Mutations in a minibinder against a Vogesella DUF192 domain-containing protein

Target sequence: MLPILFALISATLYADTVASAPAAAMPSCSVRFDNGRTLTAVPLAASDEARSRGLSQREDVSSGMWFAFEQPQLLRFWMRDTWRPLSIGFIDAQGELFQIVDMTPMSLDVHQSSRPGVAALELPQGGFAALGVTPGQRVLLQDCHQVPDN

Starting binder sequence: MKQQIKKIVLSIALNFFEENGDFDEEEKEILAEILGMSMEEIEEFLEDLEENLEEYKEEHSKQFGDFVIRGRMTREEFKEVLRDFREKFRKQ

Predicted starting complex, target first:
Amino acid sequence: MLPILFALISATLYADTVASAPAAAMPSCSVRFDNGRTLTAVPLAASDEARSRGLSQREDVSSGMWFAFEQPQLLRFWMRDTWRPLSIGFIDAQGELFQIVDMTPMSLDVHQSSRPGVAALELPQGGFAALGVTPGQRVLLQDCHQVPDN
Amino acid sequence: MKQQIKKIVLSIALNFFEENGDFDEEEKEILAEILGMSMEEIEEFLEDLEENLEEYKEEHSKQFGDFVIRGRMTREEFKEVLRDFREKFRKQ
């Protein structure tokens, strides 16, 4: 009894001493398209806070950002407080990038995925075209690792 | 479409309530109009949110999907967003 209770108490006490999660440091991953092209060092937004912030209030959006969701669902994005032109690609549970939408800086227009997605990839506007990526191609997230962030 | 607007506004309102814990009278009036509630129903809803916010967020996300809000809103920003959606709602 005492050893088990002490371990439970210790876990509770140590939870209070954990510093805030490293909110400024996000993992970065490679994004591989089935046409053979690869993006490296793409930040992964997998927490509610990271997804909510996205690429807002940034002058440099050249890295893009991958948004990961826990289950397939309709996804909605707007460009509130987002200073740079972006395109978004919506990705379903089978890894198909099924929709690409250009989004205007600062606009409050809501862009909704046409079907449930598990992820979205934001790139600087024109980035998908420069990669030769069109709707219907497959995409994989791979080689994720923790990287110090700005 | 009015149902689409209701879903979007609910997403925004739940996020703002999480961050601020209340709505002022103008915000309540706009929410009441868009969500189809009386002011009495809005007050009851707010009382329920105080205890059950995470359940509301989870259920709403499961039914209607996620909305990437792009960070925190000030009260002024929230009011402007609500006024914009009220106008869109009335035009539907």

The site on this DUF192 protein centers on a target loop running from Gln73 to Thr82, with Ser52 and Glu122 nearby. The 92-residue binder lays its own loop, Asp66 to Met73, along this stretch through backbone hydrogen bonds, while its first and fourth helices meet target Trp78. All structures and outcomes here are computed predictions of the interface, not measurements. Each mutant is compared with the parent sequence, meaning the best design so far.

Q: Is binding predicted to be lost with R70T?

A: Yes, predicted binding declines sharply. Binder Arg70 reaches from the loop to form a salt bridge with target Glu122 and hydrogen bonds with target Thr82 and the Trp78 backbone. Threonine is probably too short to replace this network, though the mutant cannot be placed reliably on the target, so its contacts are unknown.

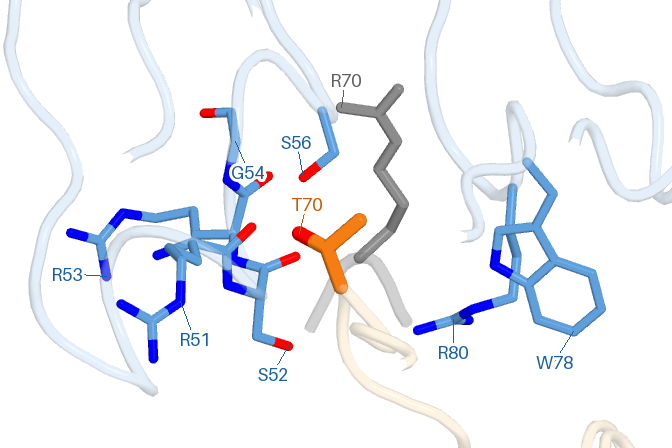
R70T is laid onto the parent's pose, with the old side chain gray, the new one orange, and target residues including Ser52, Trp78 and Arg80 blue. Throughout, dashed lines are the polar contacts of just the one model drawn; some don't hold up in repeat predictions, and the text doesn't count them.

Q: What does D84H do to the binder's predicted affinity?

A: It raises it, and D84H joins the parent sequence. Asp84, in the binder's fourth helix, has no lasting target contact, whereas histidine rests against target Leu108. A ring plausibly suits that nonpolar neighbor better than a carboxylate does. The backbone of binder Val68 also gains a hydrogen bond to target Trp78.

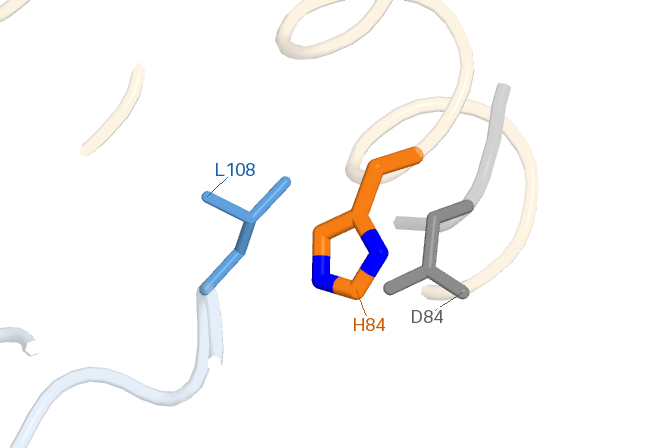
D84H is shown beside target Leu108.

Q: Should R70K be considered a gain-of-binding mutant?

A: No, it is predicted to lose a great deal of binding, and no dependable bound arrangement emerges. Lysine keeps the positive charge in the binder loop but lacks arginine's flat, branched group of hydrogen-bond donors. Charge alone appears insufficient among target Trp78, Thr82 and Glu122.

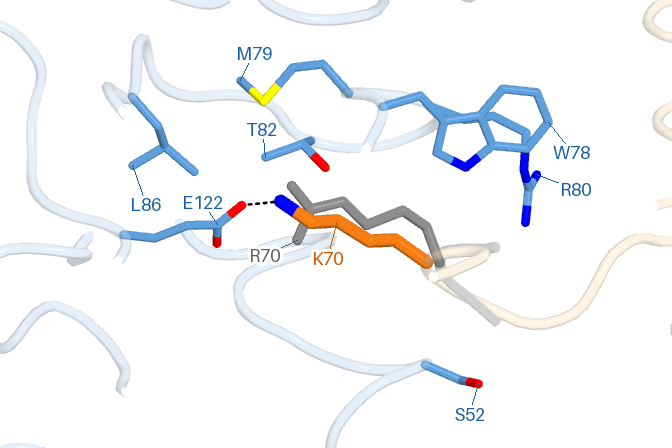
R70K is shown with target Trp78, Thr82 and Glu122.

Q: I only have budget for mutants expected to improve binding. Does R70P qualify?

A: It doesn't; predicted binding falls steeply, and the binder's placement is uncertain. Proline cannot make arginine's polar side-chain contacts. It also removes a backbone NH and constrains the binder loop where it bonds to target Ser52 and Arg80, which may add to the cost.

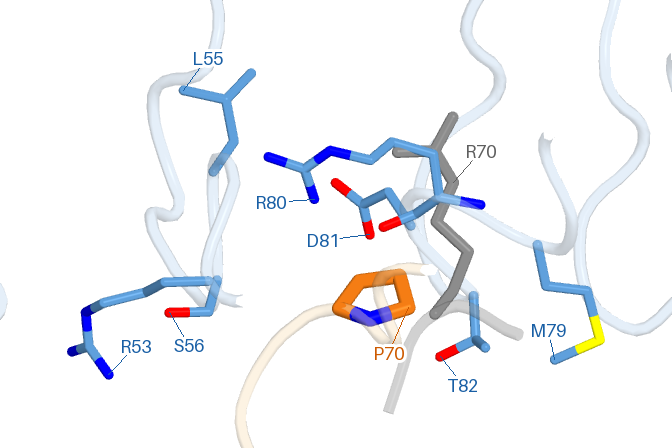
R70P is shown near target Ser56, Arg80 and Thr82.

Q: Is E77G worse at binding than the parent sequence?

A: Yes, it is predicted to be worse. Glu77, in the binder's fourth helix, forms a salt bridge with target Arg80, while glycine keeps no consistent contact. The lost charge pairing is the likely cause, and glycine may also loosen the helix.

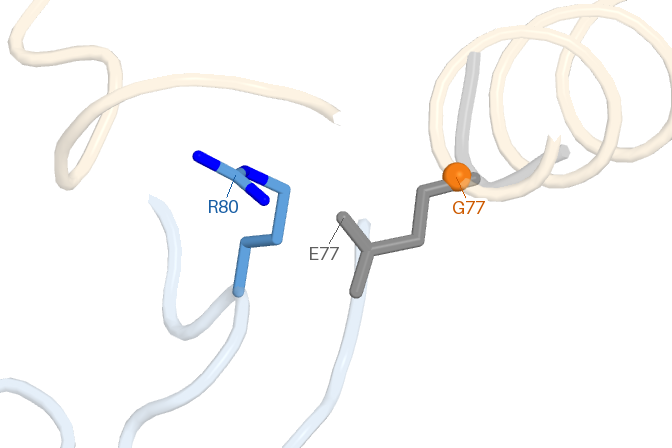
E77G is shown with target Arg80.

Q: How does M73W alter the interaction between binder and target?

A: The modelled interaction is greatly diminished. Tryptophan lies against target Trp78 and Arg80 as methionine does, but neighboring contacts in the binder loop suffer. Binder Val68 and Ile69 lose backbone hydrogen bonds to target Trp78 and Arg80 respectively, and binder Arg70 stops leaning on target Arg80. The rigid, bulky ring seems to push the loop out of position.

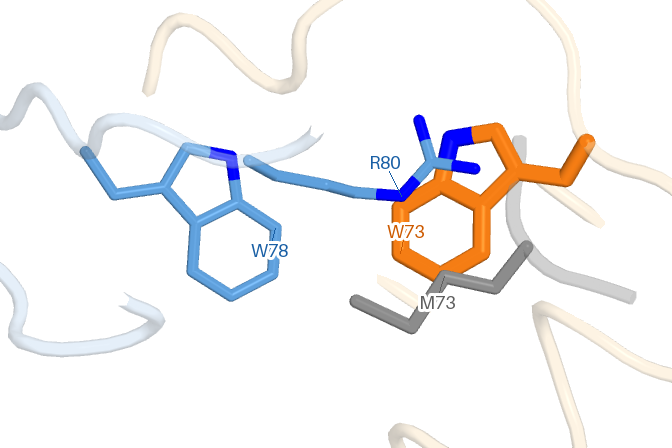
M73W is shown beside target Trp78 and Arg80.

Q: Is binding lost with R70N?

A: Yes, computed binding declines, though less than with threonine, lysine or proline. Asparagine keeps the binder loop's hydrogen bonds to target Ser52, Trp78, Arg80 and Thr82 and adds a bond to the Arg80 backbone, but the salt bridge to target Glu122 disappears. Its neutral amide apparently does part of arginine's job.

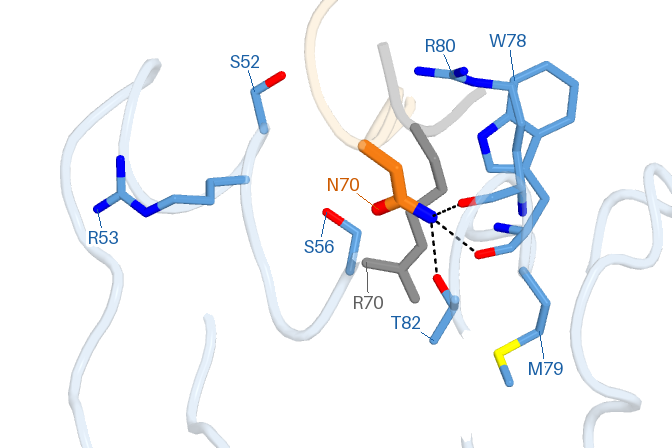
R70N is shown among target Ser52, Trp78, Arg80 and Thr82.

Q: What does F67N do to affinity for the target?

A: It lowers predicted affinity greatly. In the parent, Phe67 of the binder loop nestles among target Arg76, Phe77, Trp78 and Val110. A small polar amide is probably a poor filler for this largely nonpolar patch, although the mutant's structure is too uncertain to show what happens.

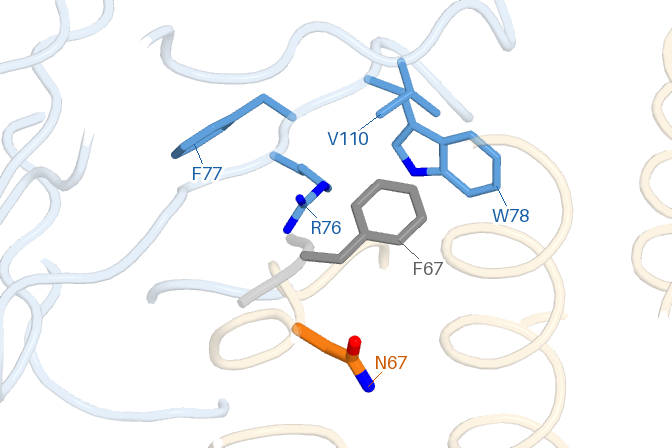
F67N is laid onto the parent's pose beside target Arg76, Phe77, Trp78 and Val110.

Q: Should S61K count as a gain-of-binding mutant?

A: Yes, it gains predicted binding, and the parent sequence becomes S61K/D84H. Ser61, in the binder's third helix, only grazes target Gln73 in the preceding parent. Lysine sits near target Arg51, a like charge that would ordinarily repel it, so the contacts do not explain the gain.

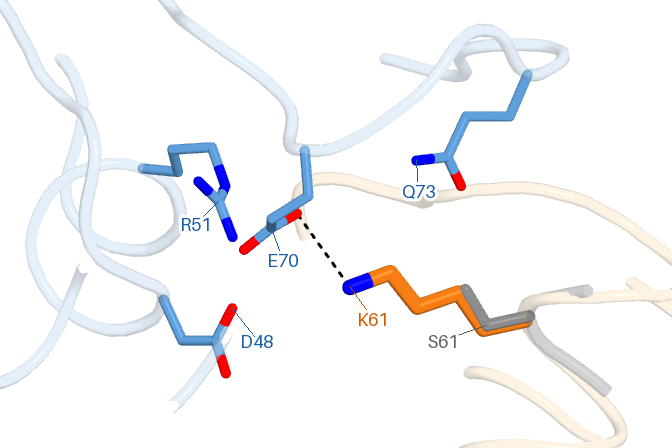
S61K is shown with target Asp48, Arg51, Glu70 and Gln73.

Q: On a budget reserved for improved binders, does G65I qualify?

A: It doesn't; expected binding drops heavily, with no trustworthy bound structure. Gly65, in the binder loop, lightly brushes target Gln73, Leu74 and Arg76. A branched side chain may crowd these residues or prevent a backbone bend that glycine allows.

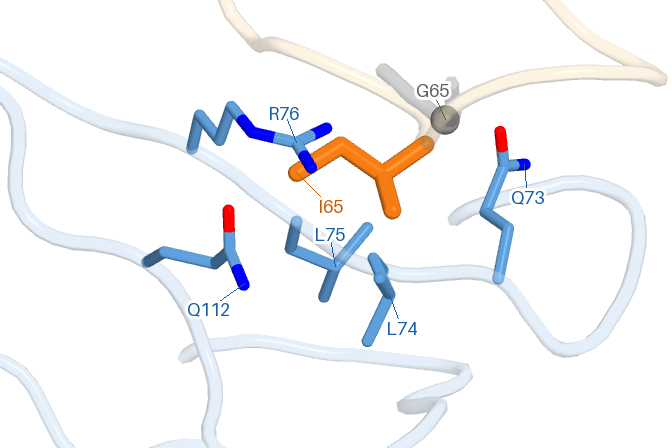
G65I is laid onto the parent's pose near target Gln73, Leu74 and Arg76.

Q: Is R70G a weaker binder than the parent sequence?

A: Yes, it is predicted to be far weaker. Arginine's network gives way to glancing contact with target Ser52 and Arg80. The loss spreads along the binder loop: Val68 gives up contacts with target Ser52 and Trp78, and Gly71 loses its bond to the backbone of target Ser52. The side chain at position 70 thus seems to help seat its neighbors.

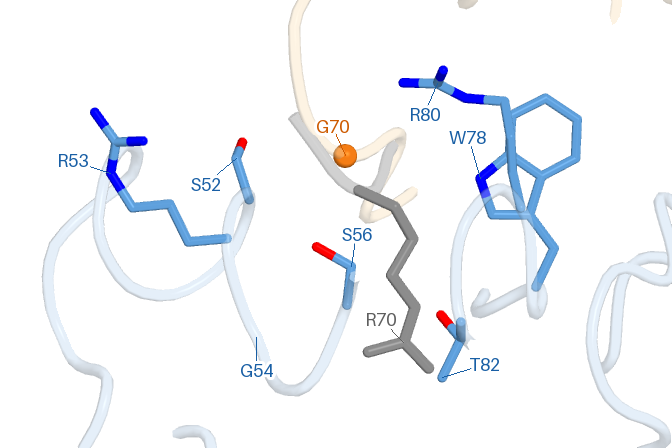
R70G is shown with target Ser52, Trp78, Arg80 and Thr82.

Q: How does K7V alter the interaction with the target?

A: The predicted interaction is enhanced, and K7V is carried forward with S61K/D84H. Lys7, in the binder's first helix, has no persistent contact, and valine only skims target Arg76. Removing a positive charge near that arginine may help. However, binder Phe64 loses its packing against target Arg76 and binder Asp66 loses hydrogen bonds to target Gln73, so the contacts leave the gain largely unexplained.

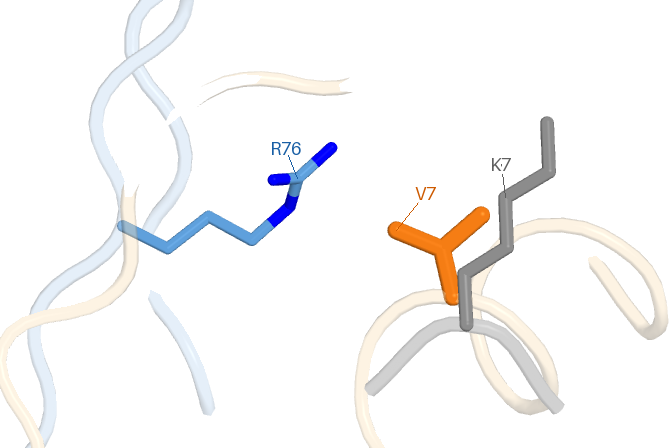
K7V is shown near target Arg76.

Q: Is binding lost with H84F?

A: No, predicted binding is about the same, and the parent keeps histidine. Either ring reaches from the binder's fourth helix to target Leu108. This suggests that covering the leucine matters more than histidine's polar atoms do.

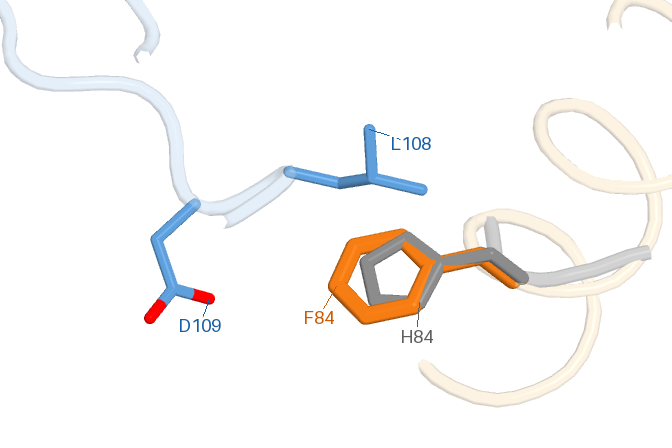
H84F is shown with target Leu108 and Asp109.

Q: What does F67D do to the binder's affinity?

A: It lowers computed affinity severely and leaves the bound arrangement unresolved. Aspartate removes the binder loop's ring from target Arg76, Phe77, Trp78 and Val110. A possible charge pairing with Arg76 apparently cannot compensate, which points, as asparagine does, to a need for nonpolar bulk.

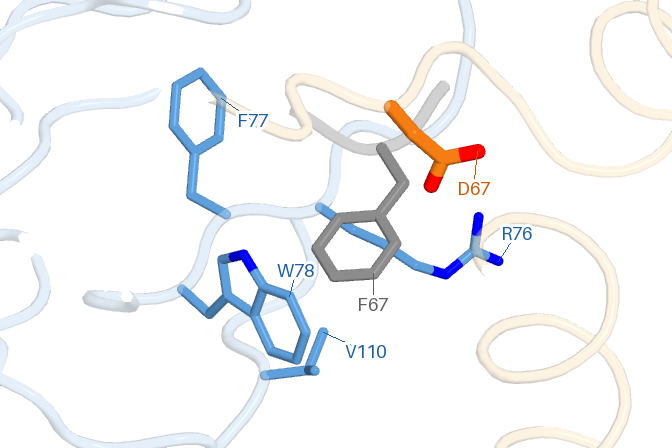
F67D is laid onto the parent's pose among target Arg76, Phe77, Trp78 and Val110.

Q: Should V68A be considered a gain-of-binding mutant?

A: No, the predicted loss is large. Val68, in the binder loop, fits against target Phe69 and Phe77, and alanine reaches only Phe77. The backbone bond to target Arg76 survives, and new polar contacts appear, including hydrogen bonds to target Trp78 and Gln73 and a salt bridge from binder Lys61 to target Asp48. These seem unable to repay the lost hydrophobic fit.

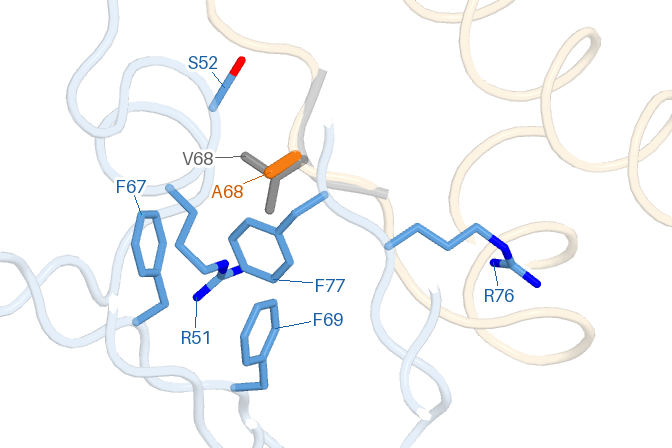
V68A is shown with target Phe67, Phe69, Arg76 and Phe77.

Q: If I can only afford mutants that improve binding, does K61Y qualify?

A: It doesn't; predicted binding goes down. In this background, both lysine and tyrosine on the binder's third helix make only faint contact with target Gln73. Binder Val68 trades target Phe69 for Ser52, while binder Asp66 and Arg70 gain contacts with target Gln73 and Arg80 respectively. Losing the Phe69 contact may matter, but these mixed changes give no clear explanation.

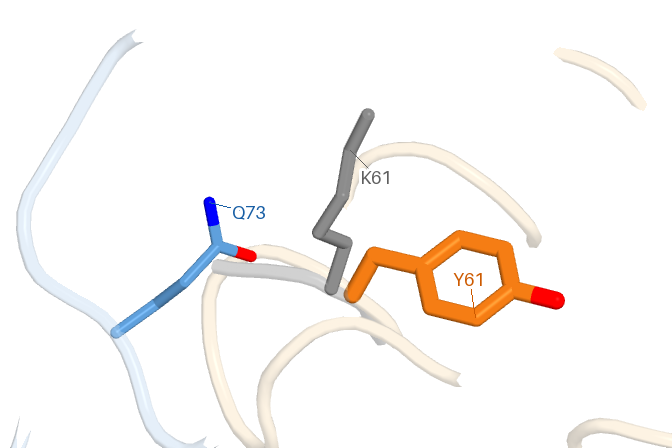
K61Y is shown beside target Gln73.

The best design overall is K7V/S61K/D84H. It is predicted to bind far better than the start, and its interface is modelled with confidence.

Final binder sequence: MKQQIKVIVLSIALNFFEENGDFDEEEKEILAEILGMSMEEIEEFLEDLEENLEEYKEEHKKQFGDFVIRGRMTREEFKEVLRHFREKFRKQ

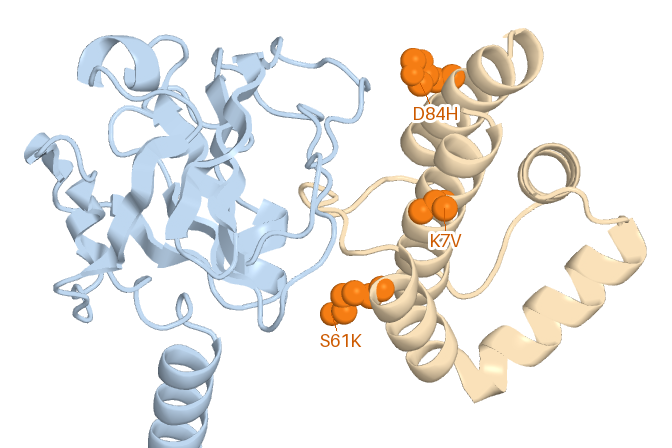
The final complex is shown with the target pale blue, the binder pale orange, and the K7V/S61K/D84H side chains as orange spheres.

Against this target, the predictions favor a binder loop whose backbone bonds along target Leu74 to Arg80, anchored by closely fitted side chains. Binder position 70 does best with arginine, which combines hydrogen bonding with a salt bridge to target Glu122. Binder Phe67 supplies a ring for the patch around target Trp78 and Val110, and binder Val68 supplies enough nonpolar bulk to span target Phe69 and Phe77. The loop also favors glycine at 65 and flexible methionine at 73.

On the binder's helices, the predictions favor glutamate at 77 opposite target Arg80, and histidine or phenylalanine at 84 against target Leu108. Valine at 7 and lysine at 61 help for less clear reasons. The changes to avoid, by these predictions, are replacing binder Arg70, even with lysine, putting small polar residues at 67, shrinking 68, adding bulk at 65 or 73, and stripping the side chain from 77.